# Substitutions in an antibody Fv directed at an archaeal sulfur carrier protein

A lysine at the end of a lysine-rich loop, just ahead of an acidic helix, marked the centre of the site on the target, the sulfur carrier subunit of an archaeal molybdopterin synthase. The binder was an antibody Fv. All structures and effects described here were computed, and none was measured in an experiment.

Target sequence: MNIKIRAFGRYKDLMGKSEIKIKLKKGKTIWDVIDLLTEKYPILEKEKRFIIVSRNHTYASLETKLQDGDVITIFPPIVSGG

Starting binder: VH: EVQLVESGGGLVQPGGSLRLSCAASEFISSIPNMSWVRQAPGKGLEWVSVIYDDGDTDYADSVKGRFTISRDSSKNTLYLQMNSLRAEDTAVYYCARVTSSGYFDYWGQGTLVTVSS VL: DIQMTQPPSPLFASVGDRVTITCRASQSIYIFLAWYQQKPGKAPKLLIYKASTLESGVPSRFSGSGSETEFTLTISSLQPDDFATYYCQQSFEDSDTFGQGTKVEIK

Here is the predicted structure of the unmutated complex.
Amino acid sequence: MNIKIRAFGRYKDLMGKSEIKIKLKKGKTIWDVIDLLTEKYPILEKEKRFIIVSRNHTYASLETKLQDGDVITIFPPIVSGG
Amino acid sequence: EVQLVESGGGLVQPGGSLRLSCAASEFISSIPNMSWVRQAPGKGLEWVSVIYDDGDTDYADSVKGRFTISRDSSKNTLYLQMNSLRAEDTAVYYCARVTSSGYFDYWGQGTLVTVSS
Amino acid sequence: DIQMTQPPSPLFASVGDRVTITCRASQSIYIFLAWYQQKPGKAPKLLIYKASTLESGVPSRFSGSGSETEFTLTISSLQPDDFATYYCQQSFEDSDTFGQGTKVEIK
Repeated sequence: MNIKIRAFGRYKDLMGKSEIKIKLKKGKTIWDVIDLLTEKYPILEKEKRFIIVSRNHTYASLETKLQDGDVITIFPPIVSGG
Repeated sequence: EVQLVESGGGLVQPGGSLRLSCAASEFISSIPNMSWVRQAPGKGLEWVSVIYDDGDTDYADSVKGRFTISRDSSKNTLYLQMNSLRAEDTAVYYCARVTSSGYFDYWGQGTLVTVSS
Repeated sequence: DIQMTQPPSPLFASVGDRVTITCRASQSIYIFLAWYQQKPGKAPKLLIYKASTLESGVPSRFSGSGSETEFTLTISSLQPDDFATYYCQQSFEDSDTFGQGTKVEIK
């Protein structure tokens, strides 16, 4: 299945690209995308449990199964009270 | 703990058919993805087929059009219908549970299929 | 299809040795690699997934490393129970692919 990965805010600067296109085996979840990204960009590892993710412009849990054509966008965590 | 038990293996002539079964002890929270993986005597592991929780299937090129993976209505029994069997299909056939990430975390004991004149 | 290559010879070792088994993918599979152990007459057993994560109940002497195309399974101090065949498997793309296996035999 074909997936697009996009990033917002400081994560966009980290990736250096507007989008990553990747072909993945069916059955994978957003967690698998996060694991791939933290291996490629190790600075993300320390906050990977707090990364905010949208699937096709809707916020999604990391356990959400991927579908062919999905656009996954990552956002830095929102800090309250700051 | 999931336990998987294969059955239905045996001796068959080329061009024949067999149906393998894989009984699972339970699928507690969700219907799992399941695969068949085979191993010819003295050889390595070869993926054969997968059935996903949504009913989609996929097959290795070597068996496509001849083998059919399916589940019963209870989703506790996995089947592999093998038609037009060839000598190169001779192997121990394992059923295995597939994680969402695509790894085989539970395996049955295997059932031997021998295709010989 | 992605081809997975393991060096095709028996690896002879003694109890207590540090044993290293390699696996190479024909293209990048990022971290989507698993290692399996198989003993004669038994089903394979998952040891490591996502290149470096130990499956529950697997002894800590087993470790995995690597990413992209080059992966390594290491046994830090070989035990008698570790004489077996080890397979790598990619789960990056459809049509799962196994390496041909590396047999660890007593020296």

Numbering is sequential along each chain, with H: and L: marking the binder's heavy and light chains and target residues left unprefixed. In the starting model, the central lysine, K28, met both chains. Binder aspartates paired with K25, K26 and K65, while L:K50 paired with D32 and D35. Light-chain aromatic rings covered I22, L24 and L36.

## Design 1: H:D54W, L:K50R and L:S91N

When introduced into the starting binder, H:D54W, L:K50R and L:S91N were predicted to impair binding. Originally, H:D54 formed a salt bridge with K26, L:K50 engaged the acidic helix, and the L:S91 backbone hydrogen-bonded to K28. The variant could not be placed reliably, so its contacts were unknown, although removing a negative charge beside K26 may have contributed.

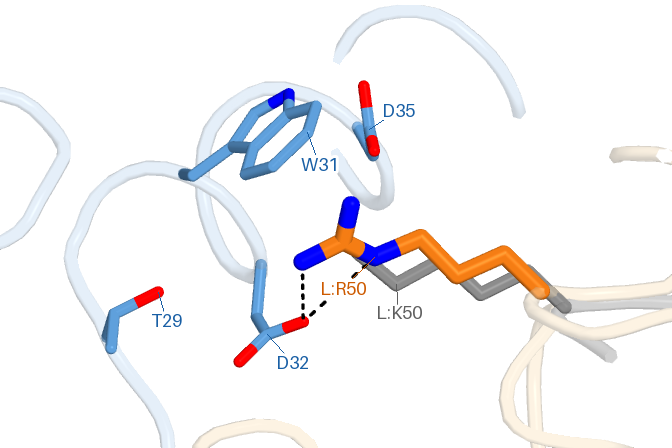
L:K50R near T29, W31, D32 and D35, with the old side chain gray, the new one orange and target residues blue. Dashes in these pictures mark polar contacts in a single prediction; some don't hold up in repeat predictions, and the text doesn't count them.

## Design 2: L:F92N

Given L:F92N, the binder was expected to bind better than the starting design. Phenylalanine had rested against I22 and L24. Asparagine kept the L24 contact and the main-chain hydrogen bond with K25, and traded I22 for a hydrogen bond to the K23 backbone. L:Y30 also gained a bond to that backbone and a contact with L24. A small amide probably suited the exposed polar groups of this strand. The substitution was carried forward.

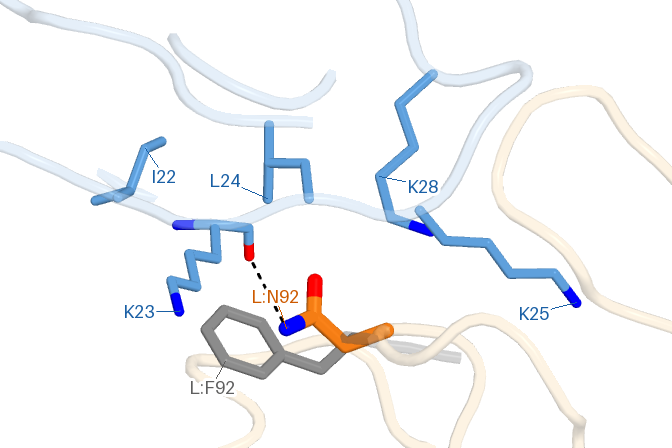
L:F92N beside target residues I22, K23, L24, K25 and K28.

## Design 3: L:F32W

Against the best design so far, the L:F32W variant lost on predicted affinity. Phenylalanine had touched L24, K28, D32 and L36, and tryptophan kept all but L36. Both L:Y30 and L:N92 came away from L24, suggesting that in this setting the larger ring disturbed its neighbours.

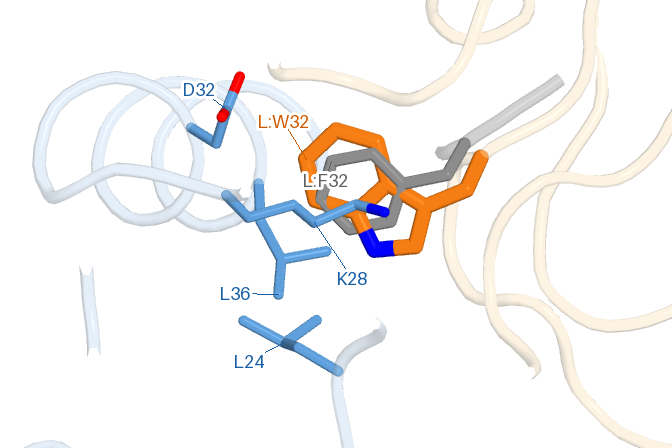
L:F32W among target residues L24, K28, D32 and L36.

## Design 4: H:Y52K, L:F32Y and L:S91A

With H:Y52K, L:F32Y and L:S91A, the binder was predicted to bind far less avidly than design 2. H:Y52 had lain against K26, and both light-chain residues had contacted K28. No dependable complex emerged. A lysine facing K26 could have caused repulsion, but the three effects could not be separated.

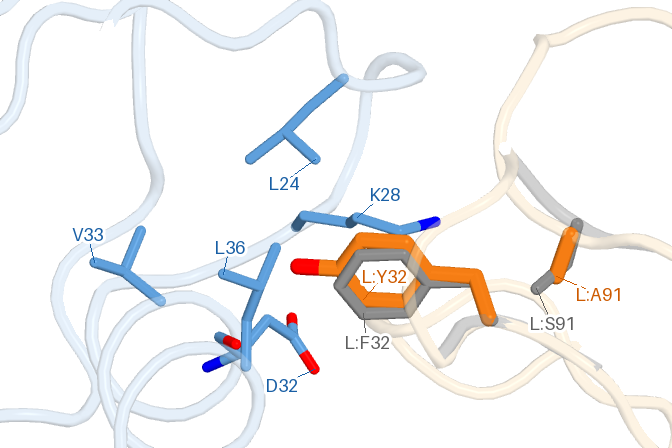
L:F32Y and L:S91A, laid onto the earlier design's pose, with target residues L24, K28, D32, V33 and L36.

## Design 5: L:I31F

Introduced into design 2, L:I31F weakened computed binding. Like isoleucine, phenylalanine lay along the helix at D35, L36 and E39. L:K50 stopped packing against D35, but this small change offered no firm explanation.

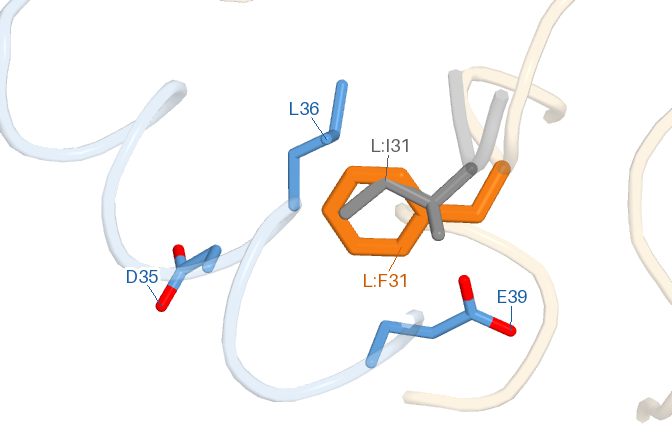
L:I31F against target residues D35, L36 and E39.

## Design 6: H:Y52S, H:S101K and L:F32L

Once given H:Y52S, H:S101K and L:F32L, the binder was expected to bind far worse than design 2. The substitutions removed the rings lying on K26 and on the L24 and L36 patch, and replaced a serine that hydrogen-bonded to K28 and D32. The new binding geometry was uncertain. Lost packing and a positive charge near K28 were both plausible causes.

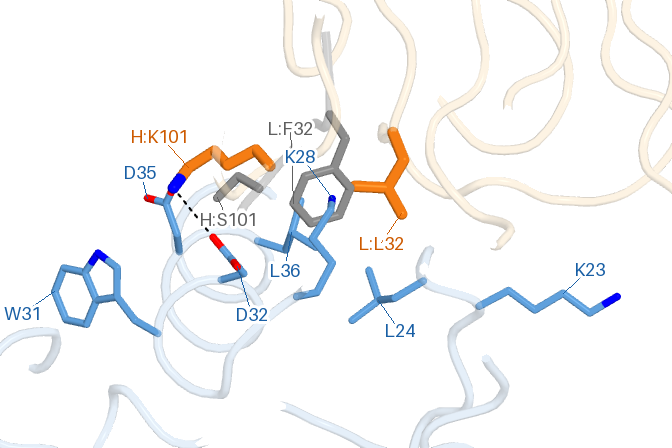
L:F32L and H:S101K with target residues including L24, K28, D32 and L36.

## Design 7: H:Y52L and L:I31F

The variant carrying H:Y52L and L:I31F lost heavily to the best design so far on predicted affinity. The original residues had contacted K26 and the helix, respectively, and the modelling could not settle where their replacements lay. Since L:I31F alone had cost less, losing the tyrosine probably added to the damage.

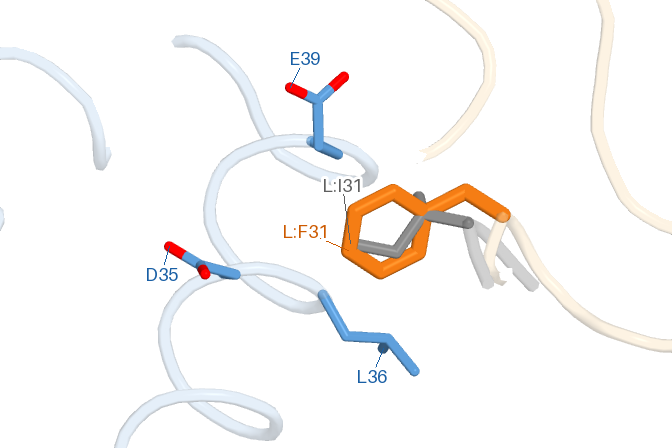
L:I31F in design 7, with target residues D35, L36 and E39.

## Design 8: L:I31F, L:S91Y and L:E93V

With L:I31F, L:S91Y and L:E93V, the binder was modelled as binding more avidly than design 2. Each position kept its partners: L:F31 met D35, L36 and E39, the L:Y91 backbone bonded to K28, and L:V93 only grazed K25. L:N92 gained a hydrogen bond to the K25 backbone. However, L:Y30 left L24, L:F32 left L36, and L:K50 lost its D32 salt bridge and approached the like-charged K48.

These contacts did not explain the gain, and no single substitution could be credited. All three were carried forward.

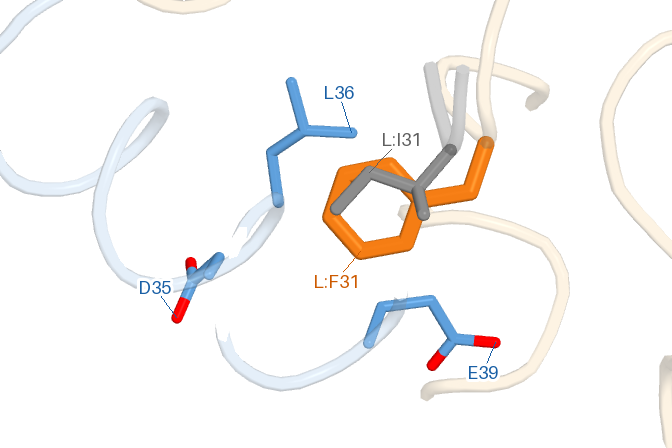
L:I31F in design 8, beside target residues D35, L36 and E39.

## Design 9: H:Y52L and L:F32W

When introduced into design 8, H:Y52L and L:F32W greatly impaired predicted binding. Leucine still lay against K26, and tryptophan added L36 to the contacts of phenylalanine. Among other shifts, H:D54 switched its salt bridge from K26 to K65, and L:Y30 lost its bond to K23. The tyrosine may have helped to hold K26 among the heavy-chain aspartates.

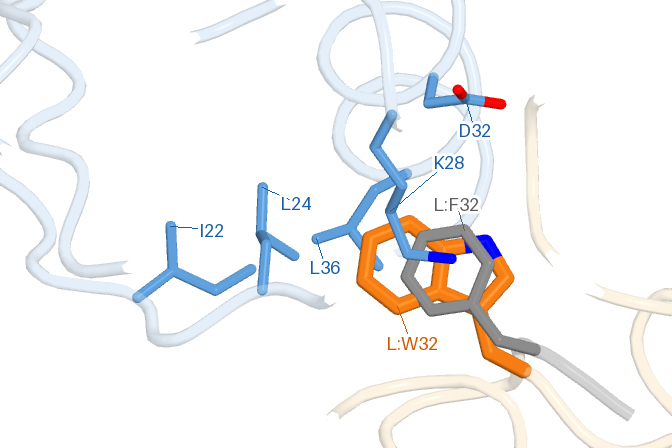
L:F32W in design 9, with target residues I22, L24, K28, D32 and L36.

## Design 10: H:N33H and L:F32W

Given H:N33H and L:F32W, the binder was expected to bind worse than design 8. H:N33 had made no lasting contact, and histidine merely brushed G27 and K65. Tryptophan met L24, K28 and D32, as phenylalanine had. L:Y30 lost contacts with I22 and K23, and L:K50 its packing on D35, which perhaps outweighed gains at L:N92 and L:V93.

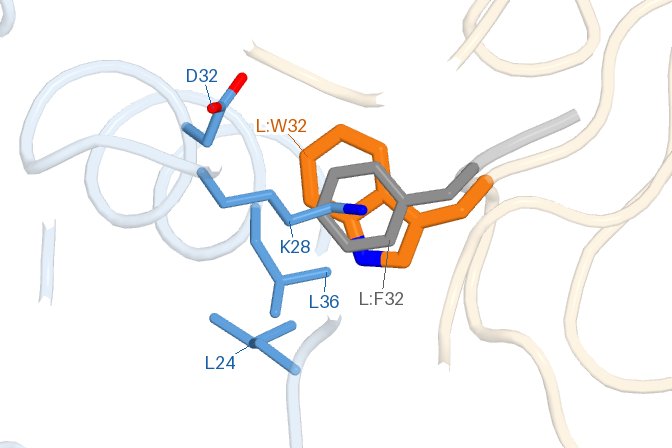
L:F32W in design 10, with target residues L24, K28, D32 and L36.

## Design 11: L:F32W and L:S95P

Against the best design so far, the variant with L:F32W and L:S95P won on predicted affinity. Tryptophan now reached I22 and L36 as well as L24, K28 and D32. Neither L:S95 nor its replacement touched the target steadily. Nearby, L:N92 gained a main-chain bond with K25, L:V93 packed against K23 and L:D94 against K25, although L:Y30, L:K50 and L:N92 each gave up a contact.

Proline restricts backbone motion and may have shaped its loop to accommodate the larger ring, but it was never tested alone. Both substitutions were carried forward.

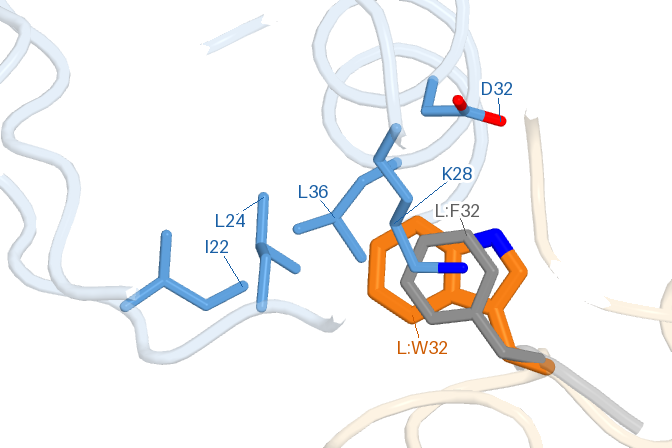
L:F32W in design 11, among target residues I22, L24, K28, D32 and L36.

## Design 12: L:V93P

With L:V93P, the binder was predicted to bind less avidly than design 11. Valine had leaned on K23, whereas proline found no steady partner. L:N92 exchanged its main-chain bond with K25 for other contacts, and L:D94 lost its packing against K25 and its bond to the K26 backbone. Proline here probably distorted the stretch that followed the target loop.

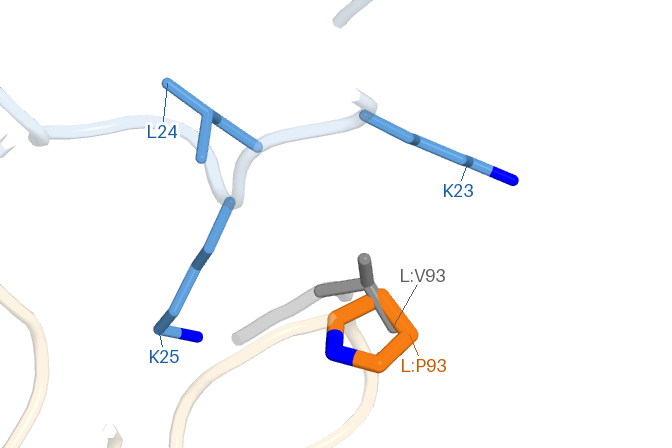
L:V93P beside target residues K23, L24 and K25.

## Design 13: L:F31E

Introduced into design 11, L:F31E severely weakened computed binding. Phenylalanine had covered D35, L36 and E39, but glutamate touched only E39, bringing two negative charges together. L:D94 also lost contacts with K25 and K26. Repulsion from the acidic helix and lost nonpolar packing were the likely causes.

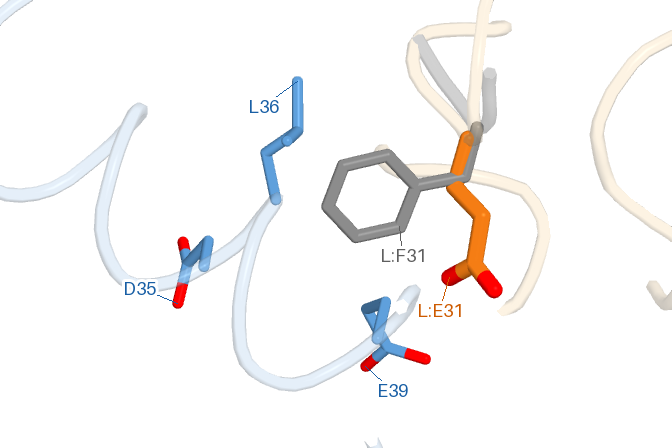
L:F31E with target residues D35, L36 and E39.

## Design 14: H:Y52N and L:D94Y

Given H:Y52N and L:D94Y, the binder was expected to bind far worse than design 11. Asparagine scarcely reached K26, where the ring had packed. L:Y94 still touched K25 but lacked the aspartate's salt bridge to it and hydrogen bond to the K26 backbone. Both substitutions apparently loosened the hold on the loop, despite new contacts from H:G102 and L:V93.

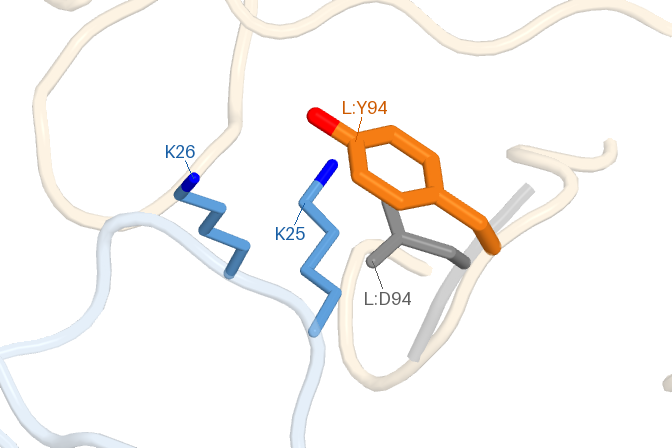
L:D94Y beside target residues K25 and K26.

## Design 15: L:Y30D, L:F31L and L:N92Y

The variant combining L:Y30D, L:F31L and L:N92Y fell far behind the best design so far in predicted affinity. L:Y30 had covered I22 and L36, L:F31 had lain along the helix, and L:N92 had paired with the K25 backbone. No trustworthy arrangement was found for the variant. A carboxylate facing the hydrophobic patch was one possible cause.

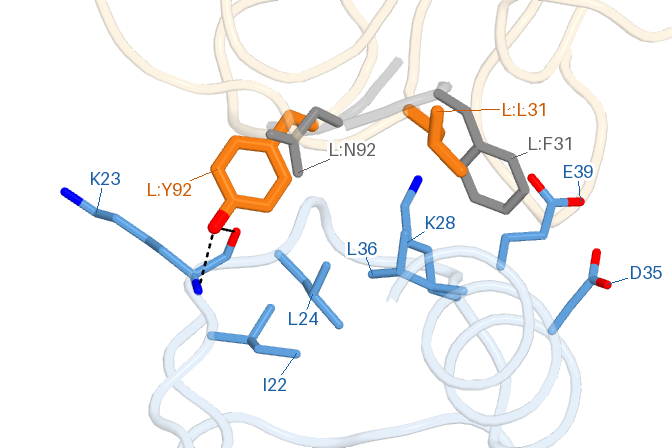
L:N92Y and L:F31L with target residues including I22, L24, K28, L36 and E39.

## The resulting binder and the preferences of the site

Design 11 was the best overall, carrying L:I31F, L:F32W, L:S91Y, L:F92N, L:E93V and L:S95P. Its interface was modelled with confidence, and its predicted binding was far better than that of the starting binder.

Final binder: VH: EVQLVESGGGLVQPGGSLRLSCAASEFISSIPNMSWVRQAPGKGLEWVSVIYDDGDTDYADSVKGRFTISRDSSKNTLYLQMNSLRAEDTAVYYCARVTSSGYFDYWGQGTLVTVSS VL: DIQMTQPPSPLFASVGDRVTITCRASQSIYFWLAWYQQKPGKAPKLLIYKASTLESGVPSRFSGSGSETEFTLTISSLQPDDFATYYCQQYNVDPDTFGQGTKVEIK

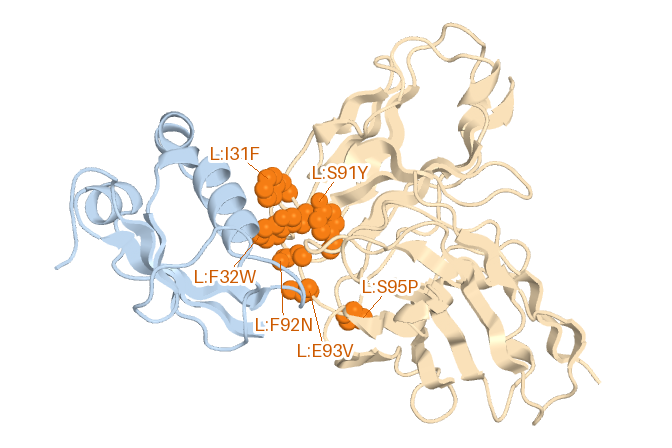
The whole final complex, with the target pale blue, the binder pale orange and side chains that differ from the start as orange spheres.

The predictions favored aromatic side chains at L:30, L:31 and L:32, covering I22, L24 and the helix face around L36. They also favored a small amide at L:92, and L:Y91, L:V93 and L:P95 as parts of combinations. Context mattered, since L:I31F and L:F32W each lost alone and succeeded only alongside changes in the loop from L:91 to L:95.

Around the target's lysines, the favored design kept aspartates at H:54 and H:56 for K26, at H:53 for K65, and at L:94 and L:96 for K25. H:S100 and H:S101 hydrogen-bonded to K28, and L:K50 supplied a positive partner for D35. The predictions argued against an acid at L:31 and a proline at L:93. They also favored keeping tyrosine at H:52 against K26, since every design that replaced it fared far worse, although each carried other substitutions too.